Design review of an antibody Fv against a Chlorobiaceae DUF1499 protein

The starting design was an antibody Fv that sat across several loops and the neighbouring helices of a DUF1499 domain-containing protein from Chlorobiaceae. All structures and effects on binding described here were computed by structure prediction, and none was measured.

Target sequence, possibly one domain of the protein: MDMLNDLFSGVTAMMRGLWPQLQEKPCLINGKLRFCPGSPNCVSSESGSPGEKVDPLEFTGSSADAWLRLKGLIVESGGVIEDEQPEFLWSTFTVPVFGFVDDVEFRLDRAANLIHVRSASRLGFSDLGVNRSRVDQLREAFGKVRKN

Starting design: VH: EVQLQESGPSLVKPSQTLSLTCSVTGDSVSSNIWSWIRKFPGNKLEYMGYIMPNGATKYHPSLKSRISITRDTSKNQYYLQLNSVTTEDTATYYCASGFLPVWGAGTTVTVSS VL: DIVLTQSPATLSVTPGDSVSLSCRASQSVNNYLHWYQQKSHESPRLLIKYAKTLHSGIPSRFSGSGSGTDFTLSINSVETEDFGMYFCQQSNTAPITFGGGTKLEIK

Structure prediction before any mutation:
């Protein structure tokens, strides 16, 4: 077994290598997150399709503080930040046991006080709602009132 | 939309090999995760193992020396083979699709002399 | 192996009651905790996935809560069709394991 891949979840890290790998680094297209491709394993706050639509993350106050809070939340939720730009963030989440990787991308919209999100599996079959569940739970945690 | 049907013997003698077939409609056996799960008398469930789209398999550690999961894409079927069975392998066996599985109807297998 | 302990083992209620079923994991399973219903002579049916997400087609009287080690399945206003076995399952750590079940029965 590969001990580095086993450090966090054991079998799950080893299983990541059995799934398709990303060919190109995610990026913004015309300043926005990529649309979902119509497969049953993608959700986006910037998609027009009802089956793929999720709500963005909302914030008040400083966009810099909101962006920093998001990065902390991603890590606390088991995500890995792969690339970060001032207004774009690419993270990955590995589904335990089975080892397939979901790409979770964020776009900061300073003018609207929103953080747009896209969560998608690299596989061509249904994610059984994992991407929607992830986004919904991140949004809930992101919106909690701070008590300090 | 995915339908799963188990078939095979309902009675197997100790020390023999249990062989079950899962017939799949509504999806391809090469395009998803396919698993076998069994329920013992007394309602205990065991996730036996699965086969992935690339053909790789993962098995429950307690079964690793006796279990084989294989598939035939031309028949759209996948199979369980469990060697050297004992009465403790008496259970209802389910085939299942996906990582949060949709379960087949199940087939009860008794291991008895 | 992660042990999932469900309590109570049996829960007797009258239709219309609201109930909560507990599942406790021996170590953190994050949000990779799922709930199934199994009625007599039927296959298990997925109810709740990822601790809190209602599976498609499941009535809204079912809900899930919790994270980490302590999880709850709630049924608001139990209906006669809800009686049967309920299992939790974790998919955070191999091997995948199930709880011992809670039987929901008519009082």
């Amino acid at each position: 077994m590969d001990m580095l891949n086993d450090l966090f979840s054991g079998v799950t890290a080893m299983m990541r290598g059995l799934w398709p790998q990303l060919q190109e680094k995610p990026c913004l297209i015309n300043g926005k997150l990529r649309f979902c491709p119509g497969s049953p394993n993608c959700v986006s706050s910037e998609s027009g399709s009802p089956g793929e639509k999720v709500d963005p993350l909302e914030f008040t106050g400083s966009s810099a503080d909101a962006w920093l809070r998001l990065k902390g939340l991603i890590v606390e939720s088991g995500g890995v930040i792969e690339d970060e730009q001032p207004e774009f963030l690419w993270s990955t989440f590995t589904v335990p046991v089975f080892g397939f990787v979901d790409d979770v991308e964020f776009r900061l919209d300073r003018a609207a006080n929103l953080i747009h999100v896209r969560s998608a599996s690299r596989l061509g079959f249904s994610d059984l709602g994992v991407n929607r569940s992830r986004v919904d739970q991140l949004r809930e945690a992101f919106g909690k009132v701070r008590k300090n | 939309e995915v339908q799963l049907q188990e078939s095979g013997p309902s009675l197997v003698k100790p020390s023999q090999t249990l062989s079950l077939t899962c017939s799949v409609t509504g999806d391809s056996v090469s395009s998803n995760i396919w698993s076998w799960i069994r329920k013992f008398p007394g309602n205990k469930l065991e996730y036996m193992g699965y086969i992935m789209p690339n053909g790789a398999t993962k098995y429950h550690p307690s079964l690793k020396s006796r279990i084989s999961i294989t598939r035939d894409t031309s028949k759209n079927q996948y199979y369980l083979q469990l060697n050297s069975v004992t009465t403790e392998d008496t259970a209802t066996y389910y085939c299942a699709s996906g990582f949060l599985p949709v379960w087949g109807a199940g087939t009860t297998v008794t291991v008895s002399s | 192996d992660i042990v999932l302990t469900q309590s109570p083992a049996t829960l007797s209620v009258t239709p219309g009651d609201s109930v909560s079923l507990s599942c406790r994991a021996s170590q953190s399973v994050n949000n990779y905790l799922h709930w199934y219903q199994q009625k007599s002579h039927e296959s298990p049916r997925l109810l709740i996935k990822y601790a809190k997400t209602l599976h498609s087609g499941i009535p809204s009287r079912f809900s899930g809560s919790g994270s980490g080690t302590d999880f709850t399945l709630s049924i608001n206003s139990v209906e006669t069709e809800d009686f049967g076995m309920y299992f939790c399952q974790q998919s955070n750590t191999a091997p995948i394991t199930f709880g011992g079940g809670t039987k929901l029965e008519i009082k």

Residues are numbered sequentially along each chain, without an antibody numbering scheme. VH I33, Y50, M52, P53 and K58 covered a hydrophobic patch formed by target M15, L18, W19 and F98, while VH F99 and L100 reached target L128. VL Y32 and I96 lay against the target's P96 to F98 loop. VL N31, Y50, K52 and T53 met the helix carrying target V130, S133, Q137 and E140. Each mutant was made from, and compared with, the best design up to that point, called the baseline.

Mutant 1. VH I33Y with VL Y50K was predicted to diminish binding sharply. In the baseline, VH I33 in CDR-H1 rested against target W19 and F98, and VL Y50 in CDR-L2 against target V130 and S133. The mutant could not be placed reliably. Tyrosine may have crowded the first site, or lysine may have been a poor replacement for a ring at the second, but the two effects could not be separated.

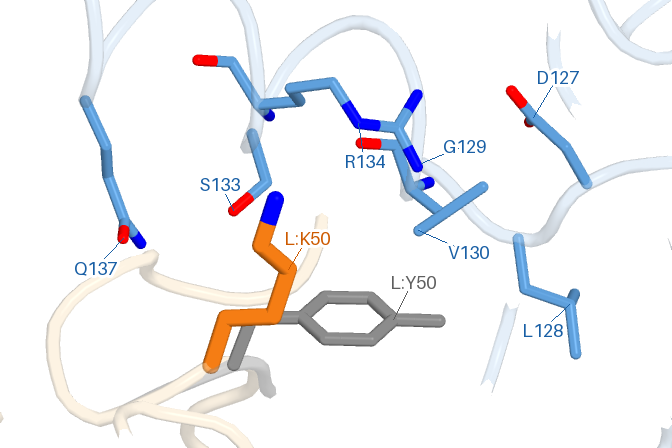
VL Y50K on the baseline pose near target V130, S133 and Q137, with the old side chain gray, the new one orange and target residues blue. These views use one predicted model apiece and draw its polar contacts as dashes; some don't hold up in repeat predictions, and the text doesn't count them.

Mutant 2. VL N92Y came out behind in the prediction. This CDR-L3 asparagine only grazed target P96 and V97, and with tyrosine there the model found no dependable binding arrangement. The edge of this loop may offer little room for a ring.

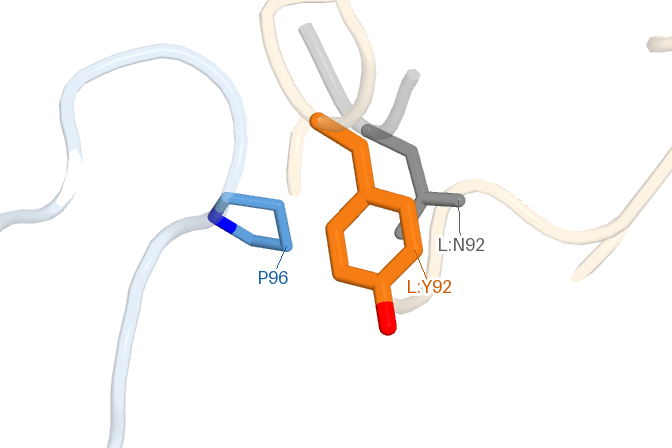
VL N92Y beside target P96.

Mutant 3. With VH K58S, the modelled interface improved. Lysine and serine at this CDR-H2 position both touched target M15, and VH F99 gained a contact with target V130. Removing a long, charged side chain from beside a hydrophobic residue may have helped, though the contacts did not establish this. The mutant became the baseline.

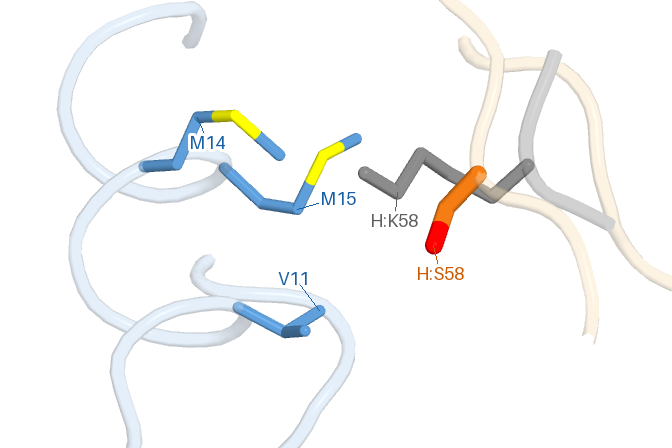
VH K58S near target V11, M14 and M15.

Mutant 4. Combining VH L100V with VL Y50D was predicted to be severely damaging. VH L100 in CDR-H3 now only brushed target L128, whereas VL Y50 still lay on target V130 and S133. No reliable pose emerged. As in mutant 1, a charge had replaced that tyrosine, which suggested a need for its ring, although both cases involved a second substitution.

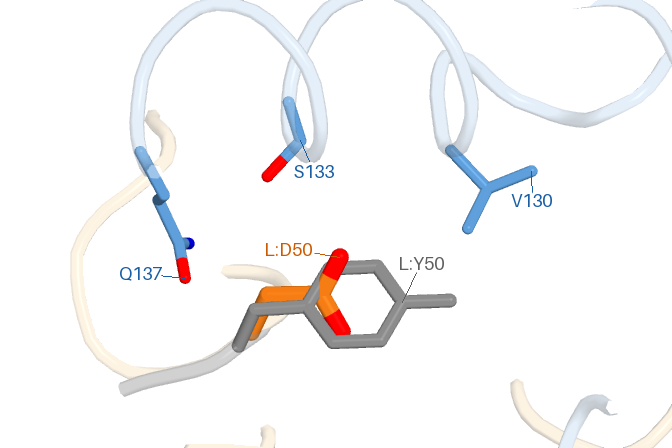
VL Y50D on the baseline pose near target V130, S133 and Q137.

Mutant 5. VL Y32M alone made the modelled interface deteriorate drastically. The CDR-L1 tyrosine had rested on target P96, and the methionine mutant had no well-defined placement. Aromatic rings stack favorably on proline, and a flexible methionine probably could not supply the same flat surface.

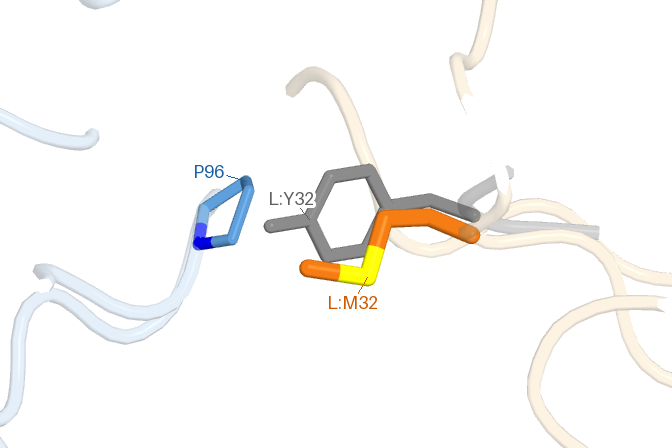
VL Y32M on the baseline pose beside target P96.

Mutant 6. VH L100K with VL N92W came out far behind in the prediction. The original residues made only marginal contacts, VH L100 with target L128 and VL N92 with target P96 and V97, yet the mutant could not be positioned with confidence. A charge beside leucine and another large ring at VL 92 were both plausible causes.

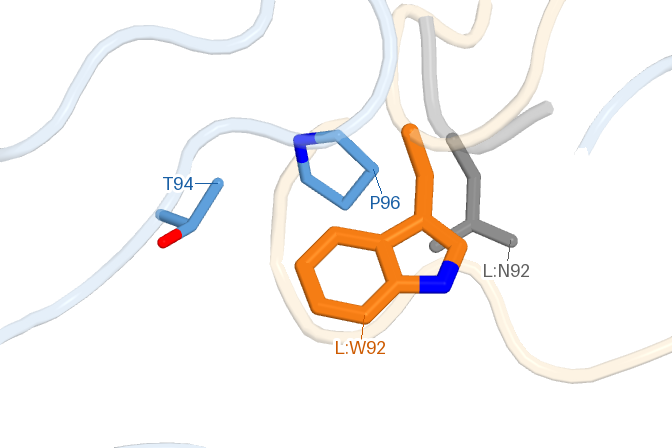
VL N92W near target T94 and P96.

Mutant 7. VH F99P with VL A94S was predicted to be tolerated, with no clear gain, so the baseline stayed. In CDR-H3, proline kept the contacts with target F98 and F100 but lost those with D127, L128 and V130. In CDR-L3, VL A94 had touched target V11 and V97, while serine only skimmed V97. The contact of VH S58 with target M15 and the salt bridge from VL K52 to target E140 also disappeared. The contacts did not explain why so many losses cost so little, but VH 99 apparently did not need an aromatic ring.

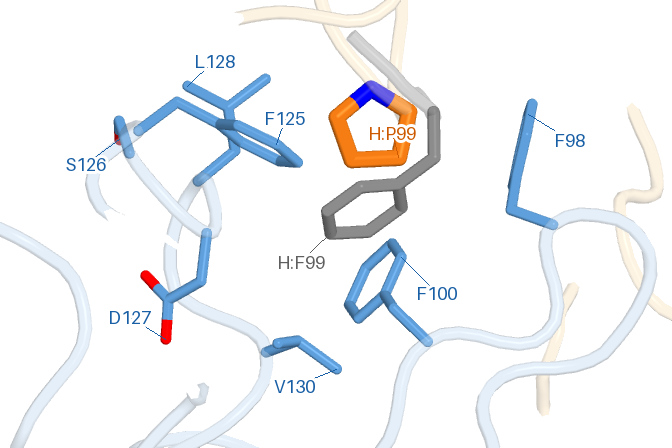
VH F99P near target F98, F100, D127, L128 and V130.

Mutant 8. VH S31T left predicted binding essentially unchanged and was not kept. Both residues at this CDR-H1 position were at the fringe of target F125, so the extra methyl group probably had little to engage. VH F99 lost its contact with target V130 without evident cost.

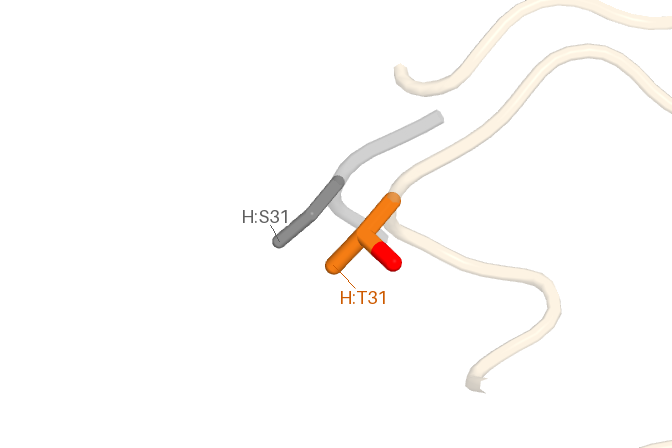
VH S31T, with no target residue close enough to be drawn.

Mutant 9. VL N92F was predicted to diminish binding. Phenylalanine made a firmer contact with target P96 than asparagine had, and VL K49 gained one with target L128. However, VH S58 lost target M15 and VL A94 lost target V97. Together with mutants 2 and 6, this suggested that a ring here disturbed the fit elsewhere.

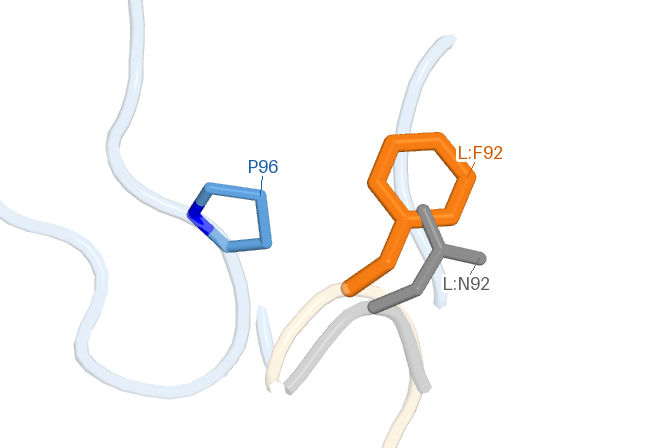
VL N92F beside target P96.

Mutant 10. With VH I33N and VL T53S, the modelled interface deteriorated greatly. VH I33 had nestled against target W19, F98 and F100, and VL T53 in CDR-L2 had hydrogen-bonded to target S133. The mutant gave no trustworthy pose. Serine retains a hydroxyl, so a polar amide among three aromatic rings seemed the likelier problem, but neither substitution was tested alone.

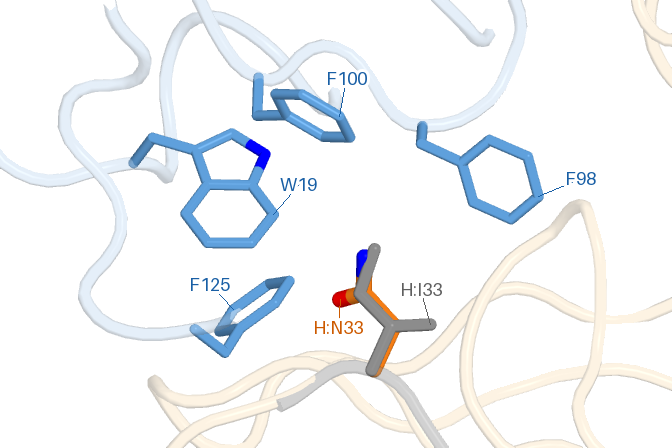
VH I33N on the baseline pose near target W19, F98, F100 and F125.

Mutant 11. VH F99M with VH P101E was predicted to boost binding. In CDR-H3, methionine held on to target F98, F100 and L128 while giving up D127 and V130. VH P101 had made no consistent contact, whereas glutamate lay against target L128. A more adaptable hydrophobic side chain, the added contact or a freer loop backbone could each have contributed. Both substitutions entered the baseline.

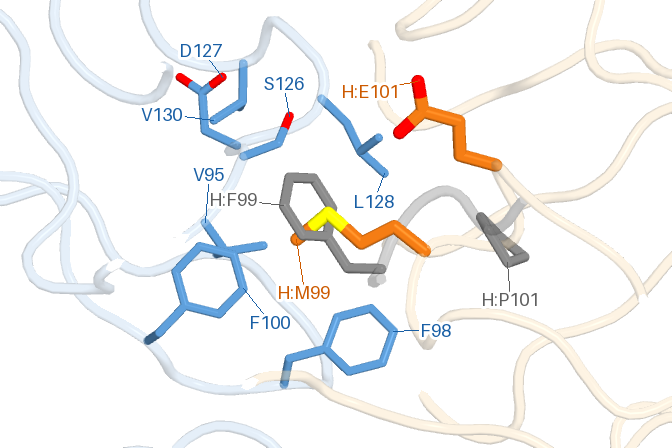
VH F99M and VH P101E near target F98, F100, S126, D127 and L128.

Mutant 12. VL S91Y with VL I96K was predicted to be highly damaging. In CDR-L3, VL S91 had been only just in reach of target P96 and V97, while VL I96 sat against target V97 and F98. The model no longer settled on a reliable complex. Added bulk at the first position or a buried charge at the second could have been responsible.

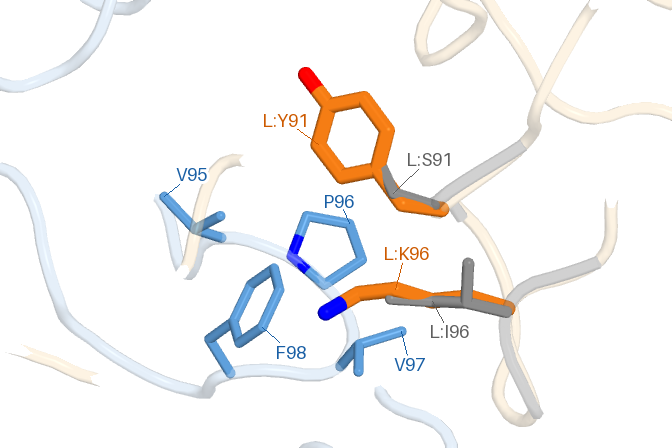
VL S91Y and VL I96K on the baseline pose near target V95, P96, V97 and F98.

Mutant 13. VH S31R with VL S91D fell far behind in the prediction. Arginine, like serine, remained at the margin of target F125. Aspartate exchanged glancing contacts with target P96 and V97 for a closer one with F98, and VL A94 lost target V11. Pressing a carboxylate against a hydrophobic ring was probably costly, though the arginine could not be ruled out.

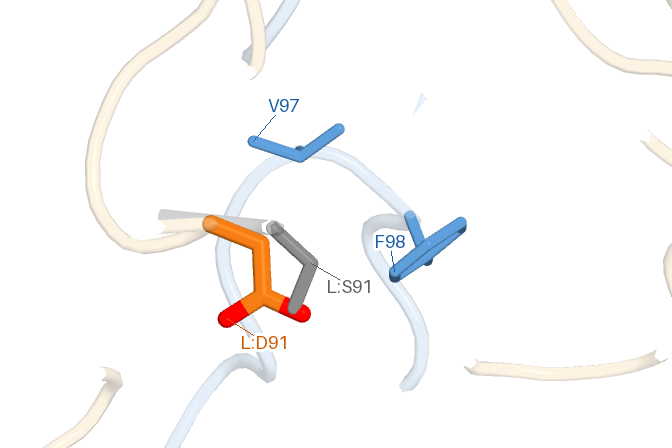
VL S91D near target V97 and F98.

Mutant 14. VH Y50W was predicted to be advantageous. The CDR-H2 tyrosine had touched target M15 and F98 and hydrogen-bonded to the backbone of target V97. Tryptophan gave up that bond, kept both other contacts and added target W19. Broader hydrophobic coverage appeared to outweigh the lost hydrogen bond, and the substitution was kept.

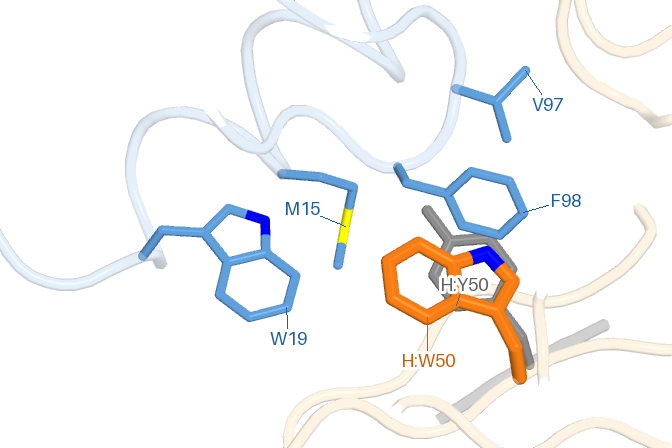
VH Y50W near target M15, W19, V97 and F98.

Mutant 14 was the best design overall, carrying VH Y50W, K58S, F99M and P101E with VL unchanged. It came out far ahead of the start in the prediction, with a confidently modelled interface in which VH E101 also hydrogen-bonded to target S126.

Final design: VH: EVQLQESGPSLVKPSQTLSLTCSVTGDSVSSNIWSWIRKFPGNKLEYMGWIMPNGATSYHPSLKSRISITRDTSKNQYYLQLNSVTTEDTATYYCASGMLEVWGAGTTVTVSS VL: DIVLTQSPATLSVTPGDSVSLSCRASQSVNNYLHWYQQKSHESPRLLIKYAKTLHSGIPSRFSGSGSGTDFTLSINSVETEDFGMYFCQQSNTAPITFGGGTKLEIK

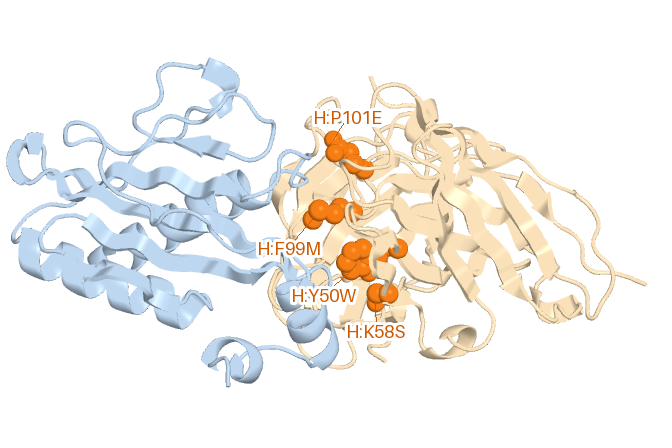
The final complex, with the target pale blue, the binder pale orange and the side chains that differ from the start shown as orange spheres.

For this target, the predictions favored hydrophobic coverage of its M15, W19, F98 and F100, supplied by tryptophan at VH 50, isoleucine at VH 33 and methionine at VH 99. The last was paired with glutamate at VH 101 beside target S126 and L128, and a small serine was preferred to lysine at VH 58. In VL, they favored keeping the Y32 ring on target P96 and, on evidence from paired substitutions only, Y50 against target V130 and S133 and I96 against target V97 and F98. They argued against aromatic residues at VL 92 and, less directly, against bulk or charge at VL 91 and polar or charged side chains facing target F98.